# Tuning a minibinder against a SET domain-containing protein

The starting design is a 92-residue minibinder that lays its first strand alongside a strand of its target, a SET domain-containing protein from Alphaproteobacteria.

Target sequence: MKRVAIPLTVRPYQVTAIPGRGLGLTACSIIGPRTKIDDCFTWELPKRDIKHVTETVLNGNYFDHPLCSQRGLVAIGHISLINHDPEPNCEWRMVQVHDRWMVEAWSIRRLASGEELTFDYGYDPTSKG

Starting binder: PPSPRGPSVVVFEREMETNDPDEVLAMTIRYSLDADGHVVEERTVVEDRRAGGSSRVSVTVSSVSSSGDPREELRRLYQERLAAFEAEVRSR

Co-folded model of the target and the binder:
Amino acid sequence: MKRVAIPLTVRPYQVTAIPGRGLGLTACSIIGPRTKIDDCFTWELPKRDIKHVTETVLNGNYFDHPLCSQRGLVAIGHISLINHDPEPNCEWRMVQVHDRWMVEAWSIRRLASGEELTFDYGYDPTSKG
Amino acid sequence: PPSPRGPSVVVFEREMETNDPDEVLAMTIRYSLDADGHVVEERTVVEDRRAGGSSRVSVTVSSVSSSGDPREELRRLYQERLAAFEAEVRSR
């Protein structure tokens, strides 16, 4: 039986296994430059929780808080899967909506279908030193 | 993977649905800083999508004070303008 789905949210990307990098997001249609791709709410990690989080699977899965460098923001959504590239095609924006922080993913340039969405993390997360 | 670090683009945003959806369904105001440190105000209007729904974007550029953290000054500006924006939306 074929089910006709009317999506509540149409996303221009899909979650994909990326060789050597775990999961990532890849464009499934053309995405124009300077275009909002997705957003999600965050949970705030207070300073005292950060040291505990770094010893869990959440290590590397939160953003710096935009106004307080000792706090973090855990993205509750697919944006948390966007991988690092020093020549990124996307950027993130931290948006305070009401009293909660959201993170948005935006294209920097045009993305072709099949292209992996990437951020510049500001450091190389694969470096071992 | 480790999380992105360092400064991010910071935005303060309010989106509200109007009282009369026949022409305008919702309006949004966003405040951010551009690369030169100027305040950017972005307004959008969501109209009836069947009529080819349109968004209008207005960009207003002003300088923030040089004497403080520009992101905190942005937040204060946003909060100063918020009540007027909410009243405007509710008047529709």

Binder V9, V11 and E13 pair with the backbone of target M94 and Q96. The binder's N-terminal loop crosses an aromatic patch (target Y62, F63, W92, Y121 and Y123), while R71 in its helix reaches target P66 and L67. All structures and binding outcomes here are computed predictions, not measurements.

Each round mutates the parent, the best design so far; mutated positions always belong to the binder.

## Round 1: P2A

P2A is predicted to diminish binding. In the parent, this loop proline rests against target Y123 and P125. The mutant cannot be placed reliably, so losing that ring contact is only a possible explanation.

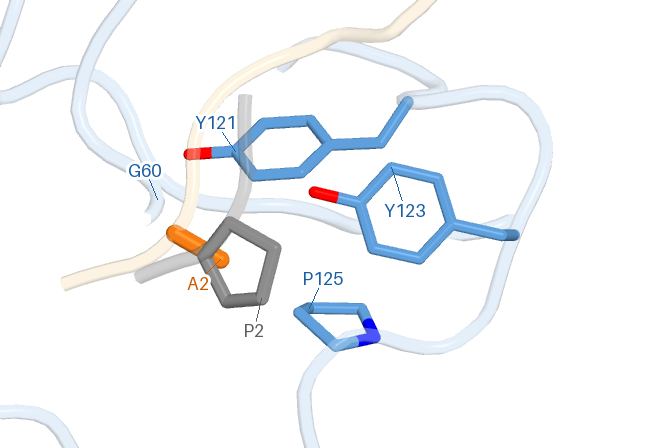
P2A near target Y123 and P125, with the old side chain gray, the new one orange and target residues blue. The close-ups each come from a single predicted structure, whose polar contacts are dashed; some don't hold up in repeat predictions, and the text doesn't count them.

## Round 2: P4K and S91A

With P4K and S91A, the modelled interaction gets much stronger, and both carry forward. K4 keeps proline's contacts with target F63, W92 and Y121, adds Y62, and forms backbone hydrogen bonds with Y62 and D64. Lysine offers the backbone NH and flexibility that proline lacks, which plausibly explains the gain. Helix position 91 has no steady target contact, though neither mutation is tested alone.

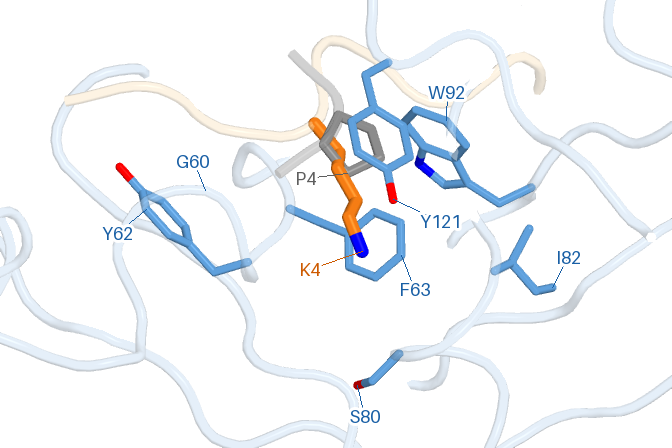
P4K among target Y62, F63, W92 and Y121.

## Round 3: E13V, S32T and H38Y

Predicted affinity is higher with E13V, S32T and H38Y, making this the new parent. Strand position 13 keeps its backbone bond to target Q96 and shifts its side-chain contact from V95 to V97. Valine suits strands and removes a negative charge that lies near target E104 in the starting design. Either could help, but the other two mutations, both off the interface, may contribute.

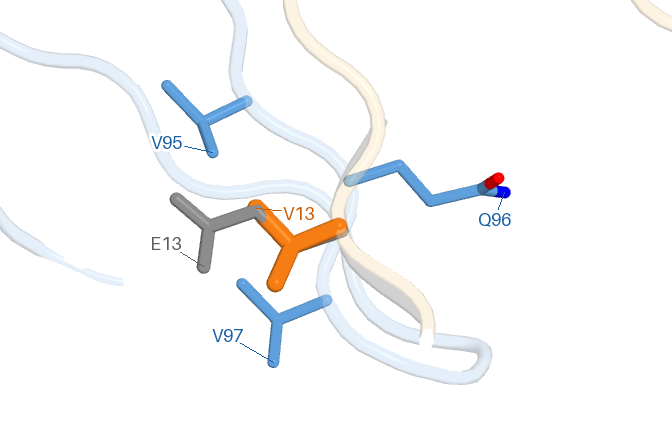
E13V beside target V95, Q96 and V97.

## Round 4: S3T and R5K

S3T with R5K leaves predicted binding about level, so the parent stays. Threonine preserves serine's hydrogen bond to target D64. K5 retains the backbone bond to target Y121 and gains a salt bridge with D120, but loses the G122 hydrogen bond and Y123 contact, apparently an even trade.

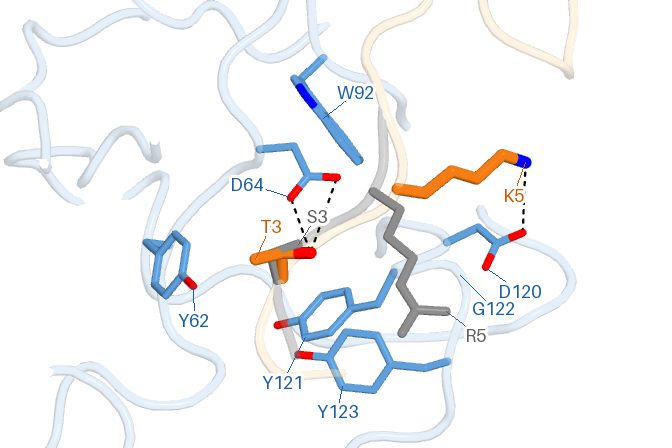
S3T and R5K with target Y62, D64, D120 and Y121.

## Round 5: V11Y and R75F

The modelled interaction hardly changes with V11Y and R75F, and neither is kept. Y11 adds a hydrogen bond to target R93 while preserving the strand pairing. In the helix, F75 still touches target L67 but cannot make arginine's hydrogen bond to its backbone.

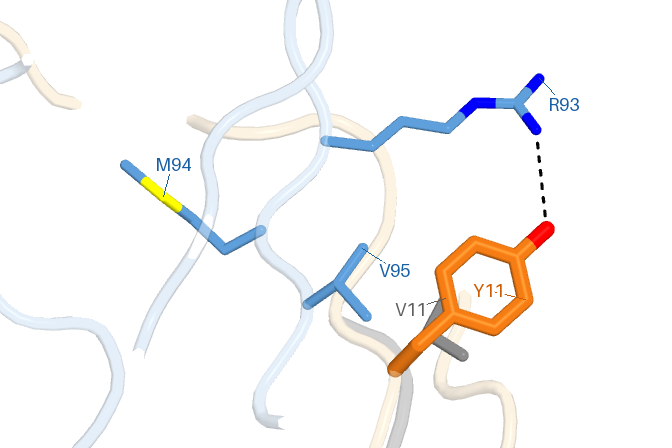
V11Y alongside target R93, M94 and V95.

## Round 6: K4P, R5E and V13K

Together, K4P, R5E and V13K are predicted to diminish binding sharply. Position 4 loses its backbone bonds to target Y62 and D64 and slides toward G122 and Y123. E5 gives up the bond to target Y121 and only grazes the similarly charged D64. Since K13 keeps its strand pairing, the displaced loop is the likelier cause.

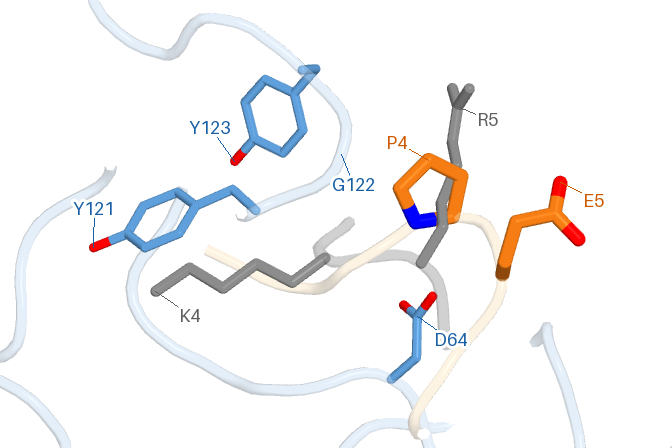
K4P and R5E near target D64 and Y121 to Y123, with the old binder overlaid on the new pose.

## Round 7: S3N and F12Y

Predicted affinity is far lower with S3N and F12Y. In the parent, S3 hydrogen-bonds to target D64, and F12 nestles against target L67, Q96 and W101. A longer polar group or an added hydroxyl might fit poorly, but without a dependable pose the cause remains unclear.

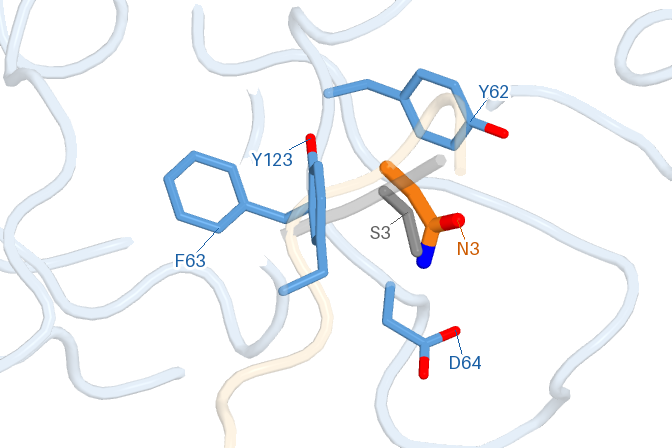
S3N with target Y62, F63 and D64.

## Round 8: P2G and R75Q

The modelled interaction gets weaker with P2G and R75Q. G2 exchanges proline's contact with target Y123 for a backbone bond to G60. Q75 loses the hydrogen bond to target L67 and scarcely reaches that residue. Reduced packing or a floppier N-terminus could be responsible.

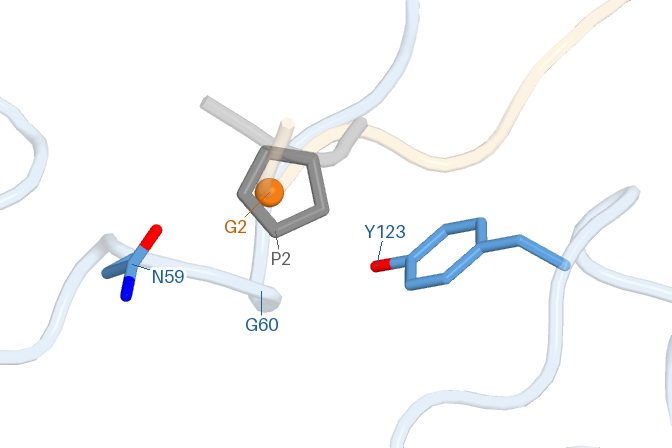
P2G near target N59, G60 and Y123.

## Round 9: R30S

R30S is predicted to boost binding and carries forward. The arginine, on the binder's second strand, sits near target R93, so replacing it probably relieves charge repulsion. Serine makes no lasting target contact itself. Elsewhere, binder S8 gains hydrogen bonds to target E91 and W92, while binder R14 loses those to Q96 and H98.

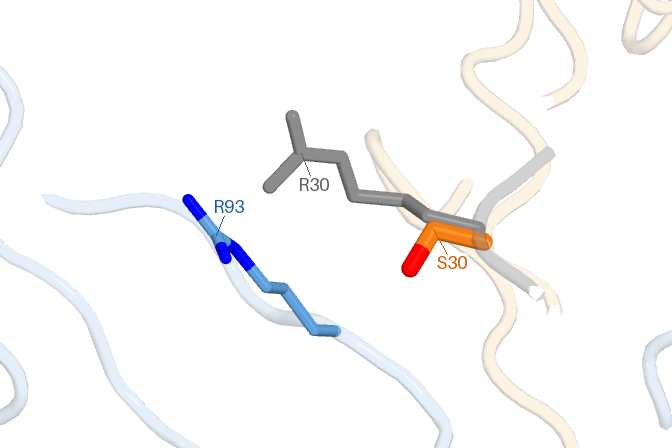
R30S and target R93.

## Round 10: R5M and P7F

With R5M and P7F, predicted affinity is lower. M5 preserves the backbone bond to target Y121. F7 stays against target W92 but leaves M94 for D64, H65 and P66, and neighbouring binder S8 loses its backbone pairing with W92. The larger ring may pull the loop out of position.

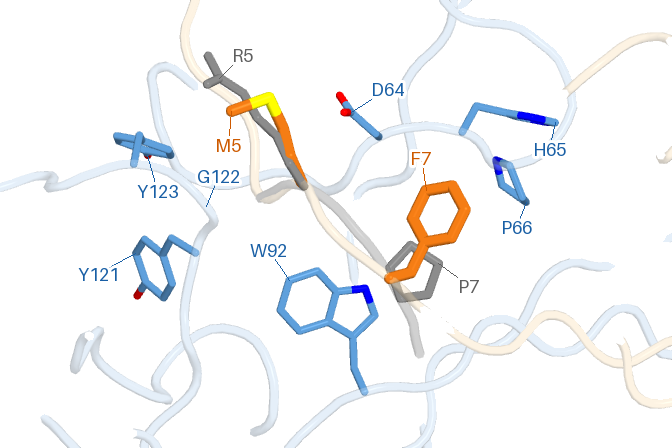
R5M and P7F among target D64, P66, W92 and Y121.

## Round 11: V9T

V9T makes no appreciable difference to predicted binding, and the parent stands. Threonine has valine's branched shape and keeps both the contact with target R93 and the backbone bond to M94, which likely explains the tolerance.

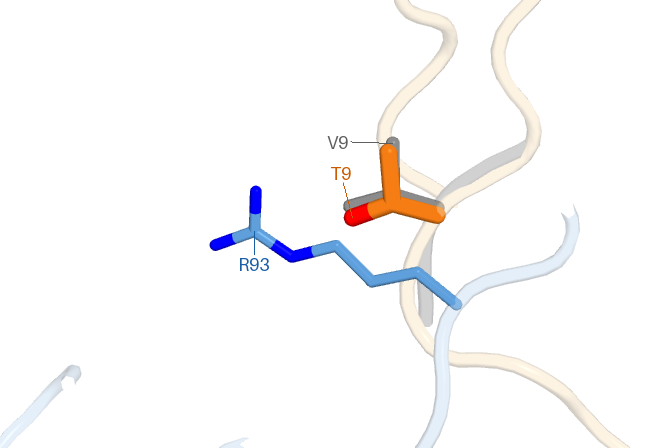
V9T beside target R93.

## Round 12: S3Y and F12L

Modelled affinity holds steady with S3Y and F12L, which are not retained. Y3 replaces the hydrogen bond to target D64 with broader contact across Y62, F63 and D64. The smaller L12 loses target L67 but still meets Q96 and W101, suggesting that a ring is dispensable there.

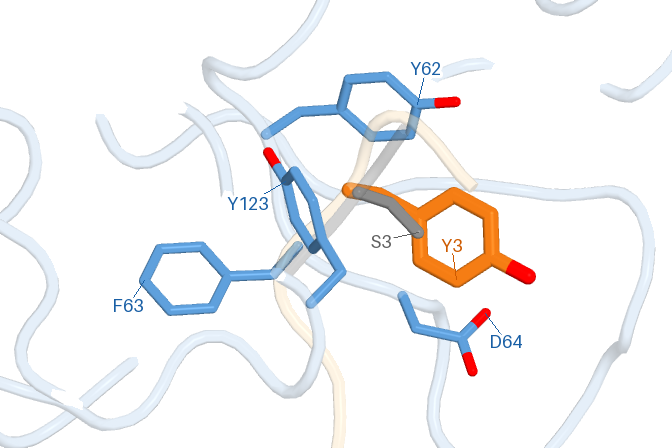
S3Y against target Y62, F63 and D64.

## Round 13: R75A

R75A is predicted to bind about as well as the parent, which remains in place. Alanine still touches target L67 without hydrogen-bonding to it, so arginine's bond appears to add little.

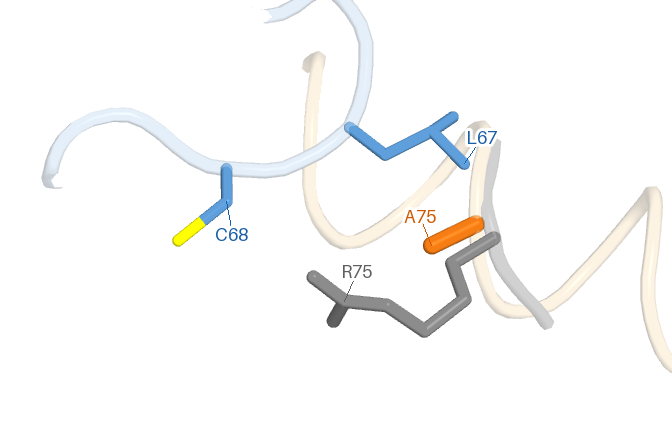
R75A near target L67 and C68.

## Round 14: G6W and R71F

G6W and R71F leave the modelled interaction much the same and are set aside. W6, like glycine, only brushes target W92. F71 loses the salt bridge to target D64 and the hydrogen bond to H65 but still covers P66 through S69. Binder R5 picks up a salt bridge with D64, perhaps compensating.

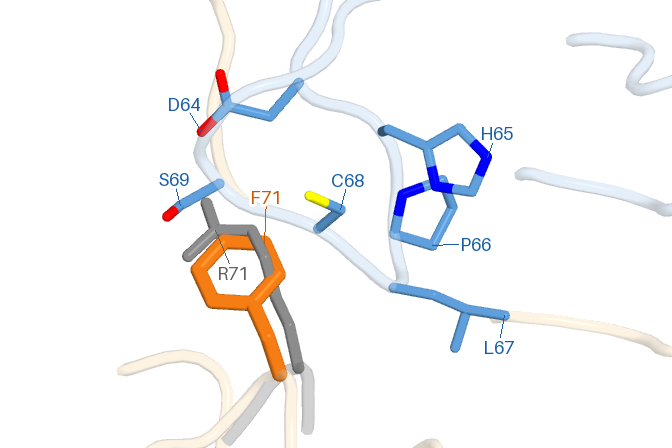
R71F along the target loop from D64 to S69.

## Round 15: P7W and R71S

With P7W and R71S, the modelled interaction gets much weaker. W7 loses target M94 and only skims W92, while binder S8 loses its bonds to W92. S71 reaches target P66 and L67 but gives up D64, H65, C68 and S69. Both sites deteriorate, so either mutation could be responsible.

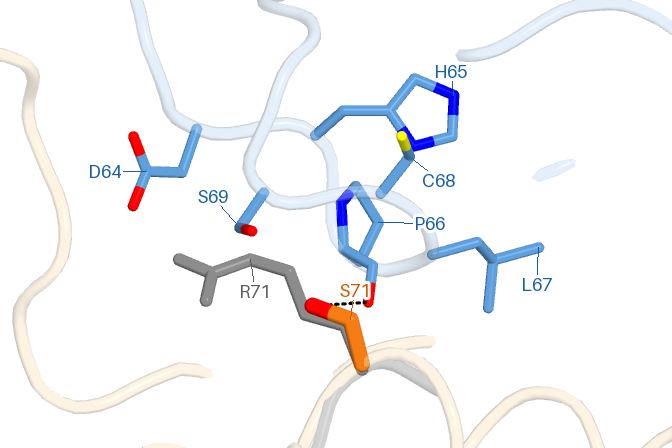
R71S with target residues D64 to S69.

## Round 16: P2A and V9T

Predicted affinity is essentially unchanged by P2A with V9T, so the parent stays. A2 keeps the contact with target Y123, and its backbone adds hydrogen bonds to N59 and G60; T9 preserves valine's contacts. The contrast with round 1 suggests that P2 matters less once the rest of the loop is better anchored.

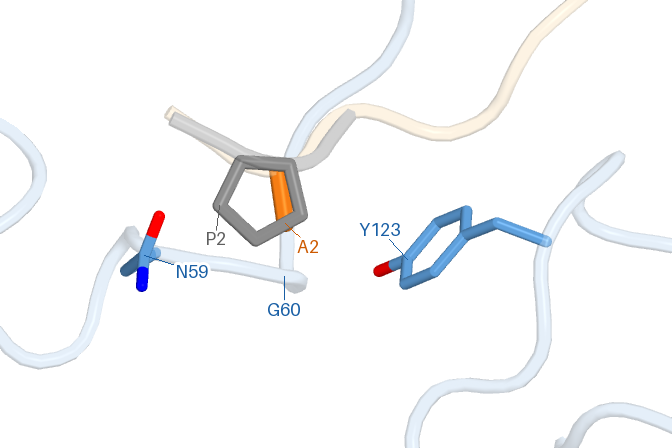
P2A beside target N59, G60 and Y123.

## Round 17: R5W, S8W and V13I

Combining R5W, S8W and V13I is predicted to diminish binding. W5 and I13 keep their backbone bonds and add contacts with target D64 and V95, respectively. W8 loses serine's hydrogen bonds to target E91 and W92, making it the likeliest cause, although it is not tested alone.

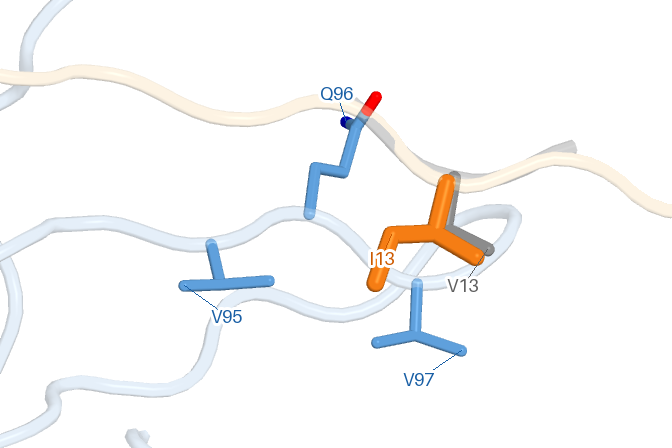
V13I alongside target V95, Q96 and V97.

## The final design and what this target wants

The best design comes from round 9. It carries P4K, E13V, R30S, S32T, H38Y and S91A, and its predicted affinity is far higher than the starting design's.

Final binder: PPSKRGPSVVVFVREMETNDPDEVLAMTISYTLDADGYVVEERTVVEDRRAGGSSRVSVTVSSVSSSGDPREELRRLYQERLAAFEAEVRAR

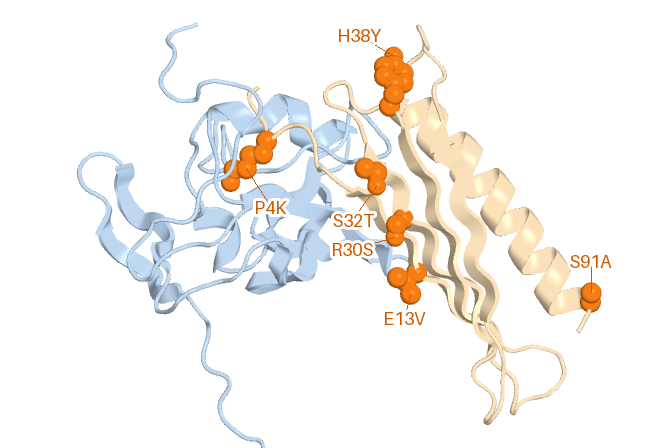
The final complex, with the target pale blue, the binder pale orange and side chains changed from the start as orange spheres.

The predictions favor a binder whose residues 8 to 13 pair with the target backbone from W92 to H98. Small, polar S8 suits target E91, valine or threonine fits position 9, and valine fits 11 and 13. Hydrophobic side chains at 10 and 12 cover target W101.

In the binder's loop, they favor K4, whose backbone bonds to target Y62 and D64 while its long side chain lies among aromatics, supported by position 5's backbone bond to target Y121. In the helix, position 71 appears to want a side chain large enough to span target P66 to S69, whereas 75 can be alanine.

The predictions argue against positive charge near target R93. Less certainly, because those mutations come in combinations, they also disfavor proline at 4, bulky aromatics at 7 or 8, acidic residues near target D64 or E104, and the pairs S3N with F12Y and P2G with R75Q.